Reshaping a nanobody against a YgiT-type zinc finger protein

The surface this nanobody covers on its target, a bacterial YgiT-type zinc finger protein, takes in an N-terminal loop, neighbouring strands and the start of a helix. Whether each change raises or lowers binding is a computational prediction, as is every structure, with no measurement to confirm either.

Target sequence: MKCFECGGEVLKTLGAVKMACPDGGFIIFKDIPMNQCRQCGEQYIPGKWAEKIGFMMRNRESLTPSEIIQVPVVTPASDACA

Starting nanobody, which serves as the first lead: EVKLVESGGGLVQPGGSLRLSCAASGRIGRIDAMGWYRQTPGKQRDLVAGIHSDGSIKYGDSVKGRFTISRDNTKNTVYLQMNSLKPEDTAVYYCAALFRIRGTADLAPYWGQGTQVTVSS

Computed backbone of the complex, before any changes:
């Protein structure tokens, strides 16, 4: 498909979808087929994959993660030139 | 799940007109954009016309001035008025509906089955 936003060429790729959880965490779905416009950067995910991700999110307590990662959380210092 | 139903294709002589319709139904949530693509054998689907939920409209260069997209907001239906048809417009025309995946910048296109438009004398 050509890009809906600009008509430009779209490249097939694999990407990740980060979905927020209601409790403040998130789940990363990796290796998702995507089409990304090389001109404007708009990203497209096939509808069947979007529905699969939605189903998995509704049943997220039944998911078996392939990996669990530690994410650094940093509060920046207020001012270094005081 | 989303179901898109196209209608209005057919055979027409050069210079003629056709009007395509596409109705979205099912579990449709908020559709971010709808539009029309067309495809000839061996090529990818090319954008013909699109309309965003905010009303902004896009046309492919080869159809500007000849084709008009419009939308019935109350029915999740889009129309494509095709005037001054040329043999080069012969293709399968696909309706598309695009949904933004909640919480992301990603769009999910859903497609109809396609309707054949043939412009031949």
């Amino acid at each position: 498909m050509k890009c809906f936003e600009c008509g430009g060429e779209v490249l097939k790729t694999l990407g990740a979808v980060k979905m927020a959880c209601p409790d403040g965490g998130f789940i990363i779905f990796k290796d998702i087929p995507m089409n990304q416009c090389r001109q404007c950067g708009e990203q497209y995910i096939p509808g069947k994959w979007a529905e699969k991700i939605g189903f998995m999110m509704r049943n997220r307590e039944s998911l078996t993660p392939s990996e669990i990662i530690q994410v650094p959380v940093v509060t920046p210092a207020s001012d270094a030139c005081a | 799940e989303v179901k898109l139903v196209e209608s209005g294709g057919g055979l027409v002589q050069p210079g003629g007109s056709l009007r395509l319709s596409c109705a979205a139904s099912g579990r449709i949530g908020r559709i971010d954009a709808m539009g029309w693509y067309r495809q000839t054998p061996g090529k990818q689907r090319d954008l013909v016309a699109g309309i965003h939920s905010d009303g902004s409209i896009k046309y492919g260069d080869s159809v500007k001035g000849r084709f008009t997209i419009s939308r019935d907001n109350t029915k999740n239906t889009v129309y494509l008025q095709m005037n001054s048809l040329k043999p080069e417009d012969t293709a399968v025309y696909y309706c598309a509906a695009l949904f933004r995946i909640r919480g992301t910048a990603d769009l999910a296109p859903y497609w109809g089955q396609g309707t054949q438009v043939t412009v031949s004398s």

Residues are numbered sequentially along each chain, without an antibody numbering scheme.

Problem: What does swapping isoleucine for its isomer, I101L, do in the binder's CDR3?

Solution: Predicted affinity is about the same, so the starting design remains the current lead. I101 rests against target M19, I45 and A50. Leucine keeps M19 and A50 but misses I45, and binder D106 loses its hydrogen bond to target Q43. A similar hydrophobic side chain seems adequate despite these differences.

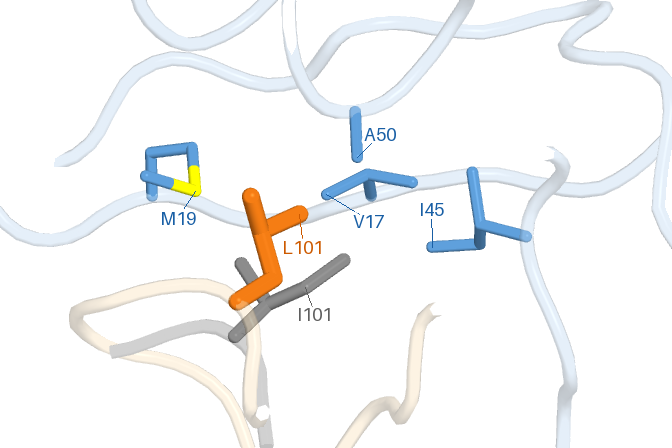
I101L is shown with the old side chain in gray, the new one in orange, and target V17, M19, I45 and A50 in blue. Throughout, dashed lines are the polar contacts of just the one model drawn; a bond that most other predictions lack is treated as absent in the text.

Problem: How does a positive charge fare at the same position, with I101R?

Solution: This variant is a poorer predicted binder and is set aside. It cannot be placed reliably on the target, so its contacts are unknown. A charged group plausibly suits the nonpolar patch of target M19, I45 and A50 less well than isoleucine does.

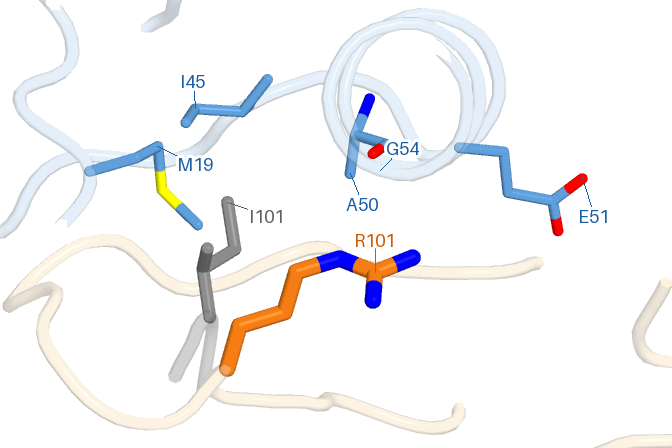
I101R is shown with target M19, I45, A50, E51 and G54.

Problem: What follows when L107V shortens a CDR3 side chain?

Solution: The mutation is predicted to be tolerated, but is not adopted. Valine gives up leucine's contact with target E42, and binder L98 no longer meets target Y44. Valine itself still touches Y44 and keeps the backbone hydrogen bonds to target Q43 and I45, which may matter more than side-chain length.

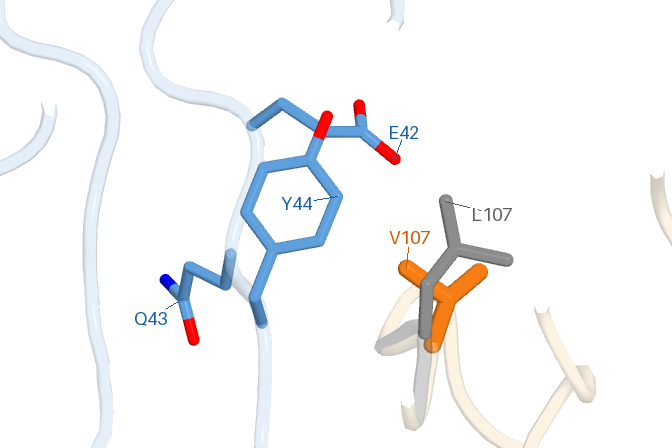
L107V appears beside target E42, Q43 and Y44.

Problem: R102Y trades a CDR3 charge for an aromatic ring. What is the effect?

Solution: Predicted binding hardly moves, and R102 stays. Arginine and tyrosine both merely graze target M19, so neither appears to contribute much.

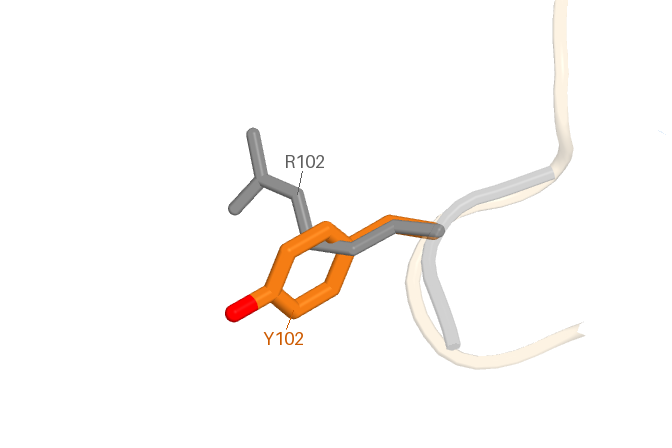
R102Y is shown with no target residue near enough to draw.

Problem: What happens when P109I replaces the proline in CDR3?

Solution: The result is a large predicted gain, and this variant becomes the current lead. Proline lies against target Y44, whereas isoleucine touches target M1 and forms backbone hydrogen bonds with target I45 and G47. Proline has no amide hydrogen to donate, and its ring restricts the chain. Removing it probably lets CDR3 extend its pairing along the target strand.

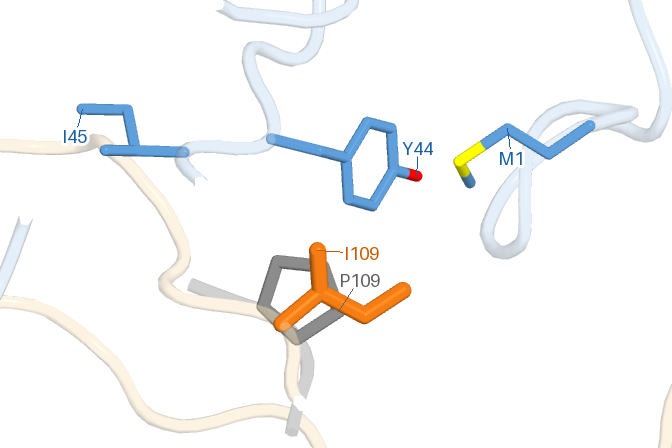
P109I is drawn with target M1, Y44 and I45.

Problem: With I109 in place, how does the CDR1 mutation D32Y perform?

Solution: Predicted affinity is far lower, so D32 is retained. The aspartate has no consistent partner, while tyrosine hydrogen-bonds to target E42 and the Q43 backbone and leans on I45. However, the whole nanobody now sits differently. CDR3 uses that same strand in the current lead, so these contacts may come at the expense of a more favorable arrangement.

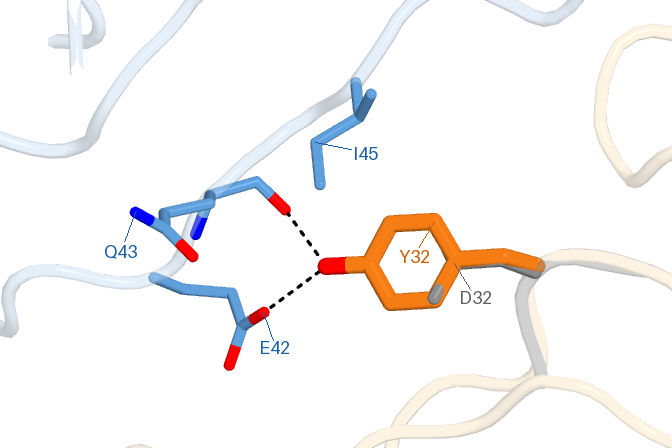
D32Y is shown near target E42, Q43 and I45, with the earlier binder superimposed on the variant's pose.

Problem: What comes of pairing D106M and A108K in CDR3?

Solution: The pair is predicted to be very damaging and is dropped. In the current lead, D106 hydrogen-bonds to target Q43 and touches I45, while A108 just brushes target I45, G47 and A50. The variant has no dependable modelled position. Lysine might crowd the start of the target helix, but the effects of the mutations cannot be separated.

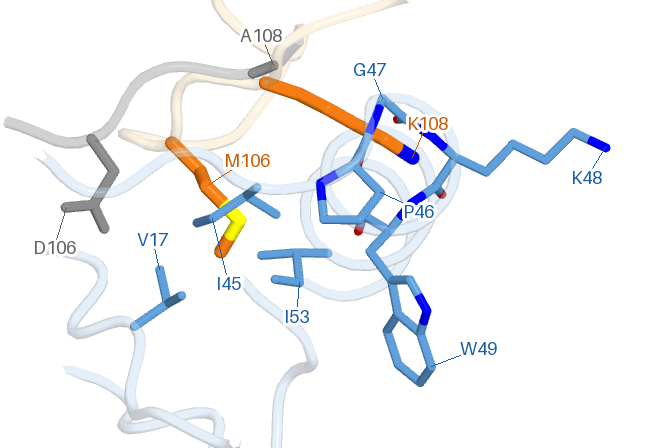
D106M and A108K are overlaid on the earlier design's pose, among target residues including V17, I45, G47 and W49.

Problem: Moving to CDR2, what does H52R do?

Solution: Predicted affinity is essentially unchanged, and the current lead stands. Arginine, like histidine, lies against target F4, and it turns a hydrogen bond with target E5 into a salt bridge. Meanwhile binder K58 loses its own salt bridge to E5, and binder Y37 its packing against F4, so the changes may cancel.

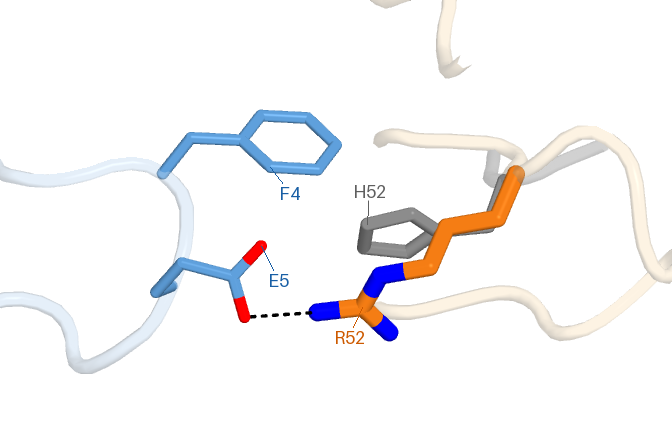
H52R is shown beside target F4 and E5.

Problem: And if H52R comes together with the CDR3 mutation A105S?

Solution: The combination is predicted to boost binding, and both mutations enter the current lead. R52 makes the same trade as before, and binder D106 stops packing against target I45. Since H52R alone is neutral, A105S seems to tip the balance, by itself or jointly with arginine. The contacts do not show why, as serine and alanine both only skim target E42.

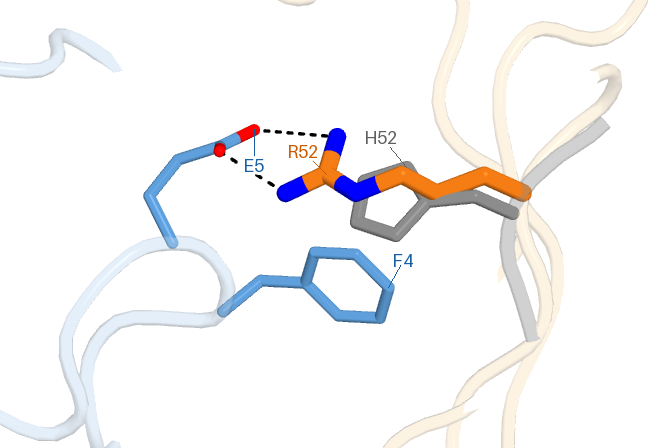
H52R, from the variant also carrying A105S, is drawn with target F4 and E5.

Problem: D106K reverses a charge in CDR3. How does the design respond?

Solution: It is a better predicted binder, and K106 is carried forward. Aspartate here engages only target Q43. Lysine keeps that packing and hydrogen bond, lies across target V17, M34 and I45, and hydrogen-bonds to the A16 backbone. Its long nonpolar stem and polar tip probably matter more than its charge, since no salt bridge forms.

Elsewhere, the backbone of binder V2 gains a hydrogen bond to target E51, and binder R27 is no longer near the like-charged target R58. Binder G103 and T104 lose hydrogen bonds to the target backbone at A20 and K18, respectively.

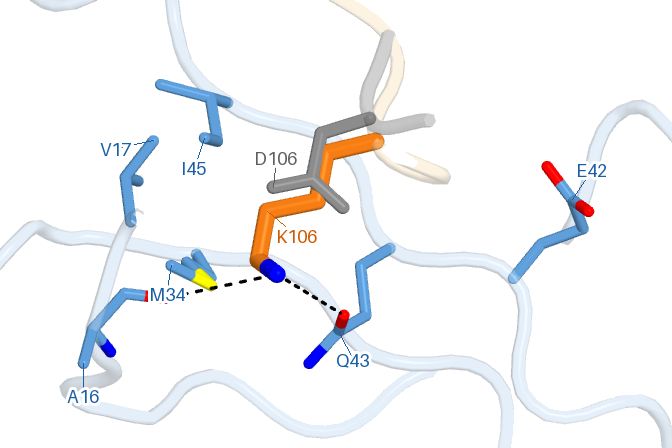
D106K appears among target A16, V17, M34, E42, Q43 and I45.

Problem: What is the effect of R52Y in CDR2 combined with T104M in CDR3?

Solution: There is a predicted loss, and neither is kept. Tyrosine still meets target F4, but offers E5 a hydrogen bond in place of a salt bridge. Methionine settles onto target V17, M19 and A50, an area threonine scarcely reaches, while binder I101 loses M19 and I45. Binder Y37 and L107 regain packing against target F4 and E42, respectively. The missing charge pair, competition with I101, or both could be responsible.

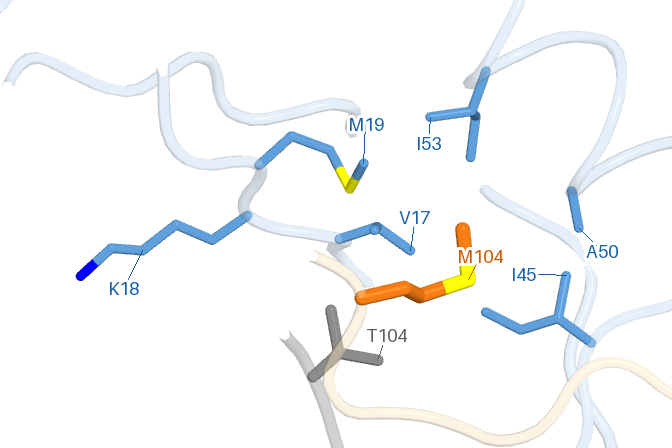
T104M, from the variant also carrying R52Y, is shown with target V17, K18, M19, I45, A50 and I53.

Problem: How does an aromatic side chain fare in CDR3 with I101Y?

Solution: It is predicted to diminish binding, so isoleucine stays. Tyrosine retains target M19, I45 and A50, adds V17 and hydrogen-bonds to the A50 backbone. Yet binder E1 and V2 lose their backbone hydrogen bonds to target E51, and binder Y110 loses its bond to the target G47 backbone. The larger ring may nudge the nanobody away from the helix.

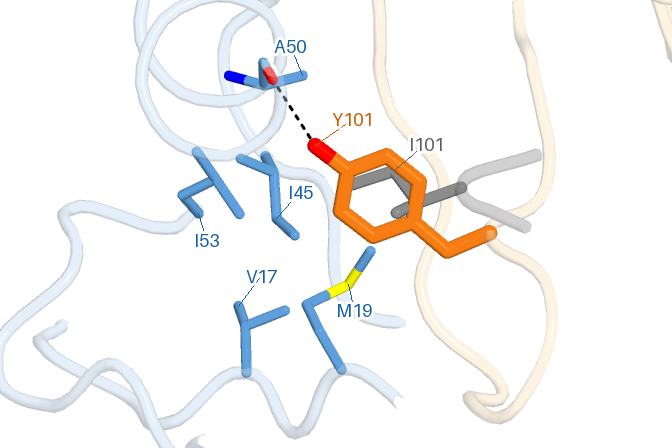
I101Y is drawn with target V17, M19, I45, A50 and I53.

Problem: What does the larger side chain of I109W do in CDR3?

Solution: Predicted affinity is lower, and the current lead keeps I109. Tryptophan preserves the backbone bonds to target I45 and G47 and the contact with M1, and also reaches Y44. In the binder framework, however, Y37 loses target M1 and Q44 loses its hydrogen bond to target E9. The added bulk probably disturbs the fit around the target's N-terminus.

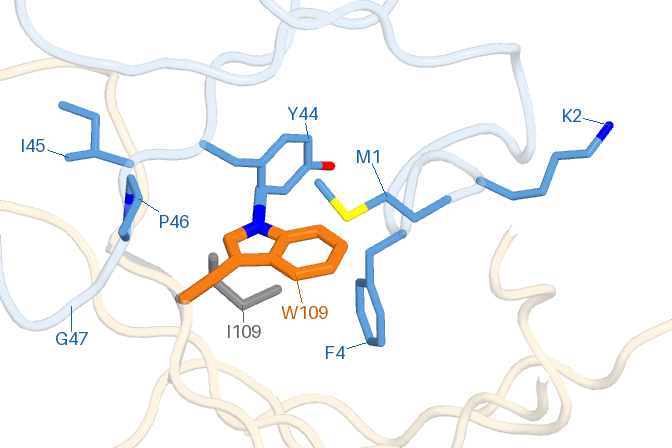
I109W is shown among target residues including M1, F4, Y44, I45 and G47.

Problem: What about a ring in place of a CDR3 leucine, L107F?

Solution: The predicted effect is neutral, and leucine remains. Both residues touch target Y44 and pair with the backbone of target Q43 and I45. Together with L107V, this suggests a position that works largely through its backbone and accepts hydrophobic side chains of several sizes.

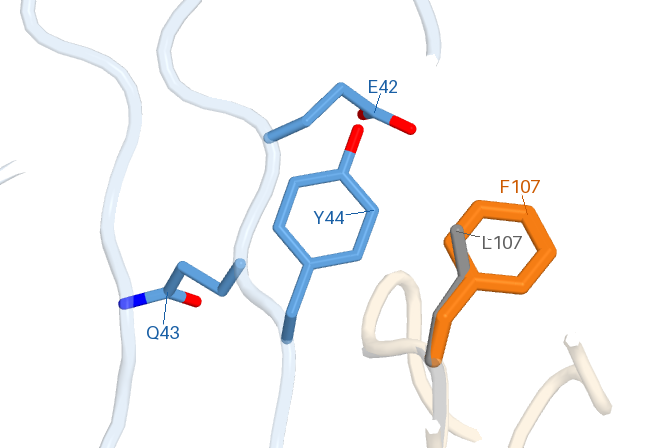
L107F appears beside target E42, Q43 and Y44.

Problem: Y110F removes a hydroxyl group from CDR3. What follows?

Solution: The mutation is predicted to be tolerated, without displacing the current lead. Hydrogen bonds to target E51 and the G47 backbone disappear, but the ring still rests on both residues, and binder L107 picks up target E42. Ring packing appears sufficient here, perhaps because water can satisfy the freed polar groups.

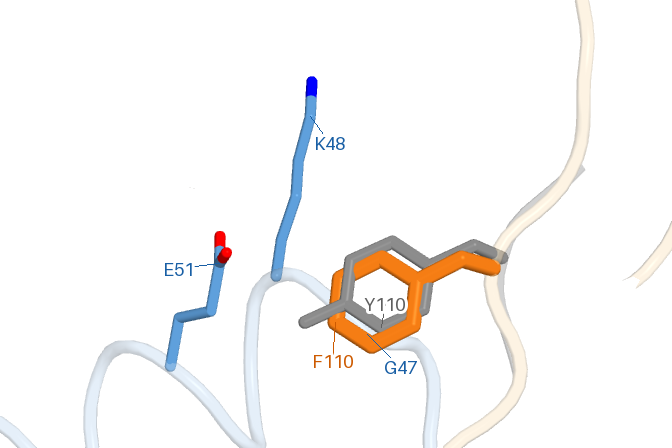
Y110F is shown with target G47, K48 and E51.

Problem: How does K58I, which makes a CDR2 position nonpolar, turn out?

Solution: Predicted binding stays level, and K58 is kept. Lysine hydrogen-bonds to the backbone of target F4 and E5, whereas isoleucine sits against F4. Hydrophobic contact apparently makes up for the lost polar ones.

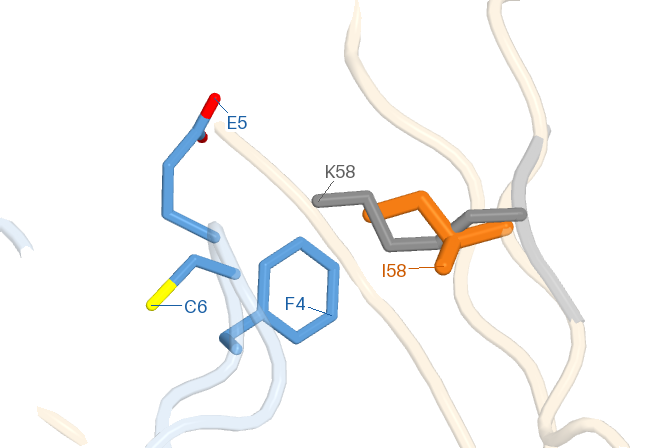
K58I is drawn beside target F4, E5 and C6.

Problem: What happens when R102L and K106D are made together in CDR3?

Solution: This variant is a poorer predicted binder and is not adopted. Leucine, like arginine, hardly reaches target M19. Aspartate keeps target Q43 and I45 but loses lysine's hold on A16, V17 and M34. New packing of binder T104, L107 and I109 against target M19, E42 and Y44, respectively, does not compensate. The earlier D106K result points to the reversal as the likely cause, although R102L is untested alone.

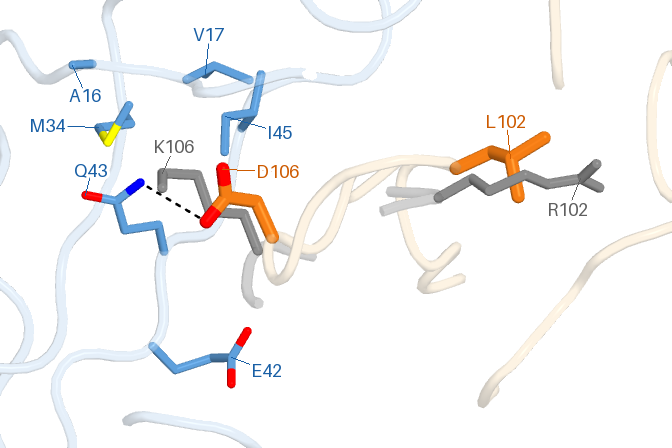
K106D and R102L are shown with target A16, V17, M34, E42, Q43 and I45.

The best design overall carries H52R, A105S, D106K and P109I. Its predicted affinity is far higher than that of the starting nanobody, and its interface is modelled with confidence.

Final sequence: EVKLVESGGGLVQPGGSLRLSCAASGRIGRIDAMGWYRQTPGKQRDLVAGIRSDGSIKYGDSVKGRFTISRDNTKNTVYLQMNSLKPEDTAVYYCAALFRIRGTSKLAIYWGQGTQVTVSS

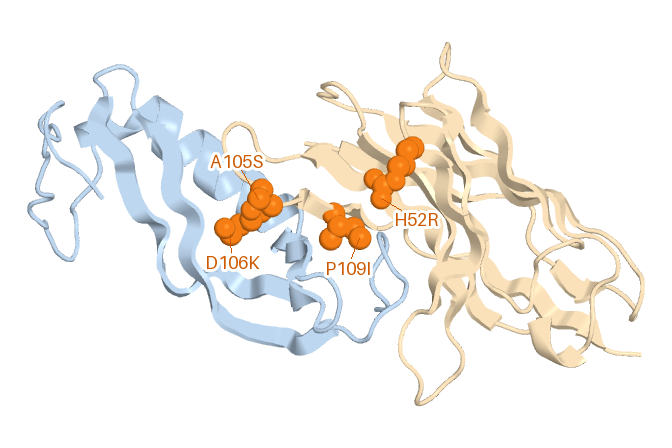
The whole final complex is shown with the target in pale blue, the binder in pale orange, and the side chains changed by H52R, A105S, D106K and P109I as orange spheres.

Against this target, the predictions favor a CDR3 whose backbone pairs with target Q43, I45 and G47 through binder positions 107 and 109. Leucine, valine or phenylalanine serves at 107, while 109 does better with isoleucine than with proline or tryptophan. Around that pairing, they favor isoleucine or leucine at 101 against target M19 and A50, lysine at 106 reaching target A16, V17 and M34, and an aromatic ring retained at 110 against the helix.

The target's N-terminal loop, especially M1 and F4, is held by binder A33, Y37, Q44, R45, L47, L98 and W111, none of which is varied here. Nearby, binder R52 pairs with target E5 and brings a predicted gain when accompanied by S105, while binder 58 accepts lysine or isoleucine. The predictions argue against arginine or tyrosine at binder 101, tyrosine at 32, and the pairs D106M with A108K and R52Y with T104M. More broadly, they disfavor bulky side chains that gain contacts of their own while dislodging those the nanobody already makes.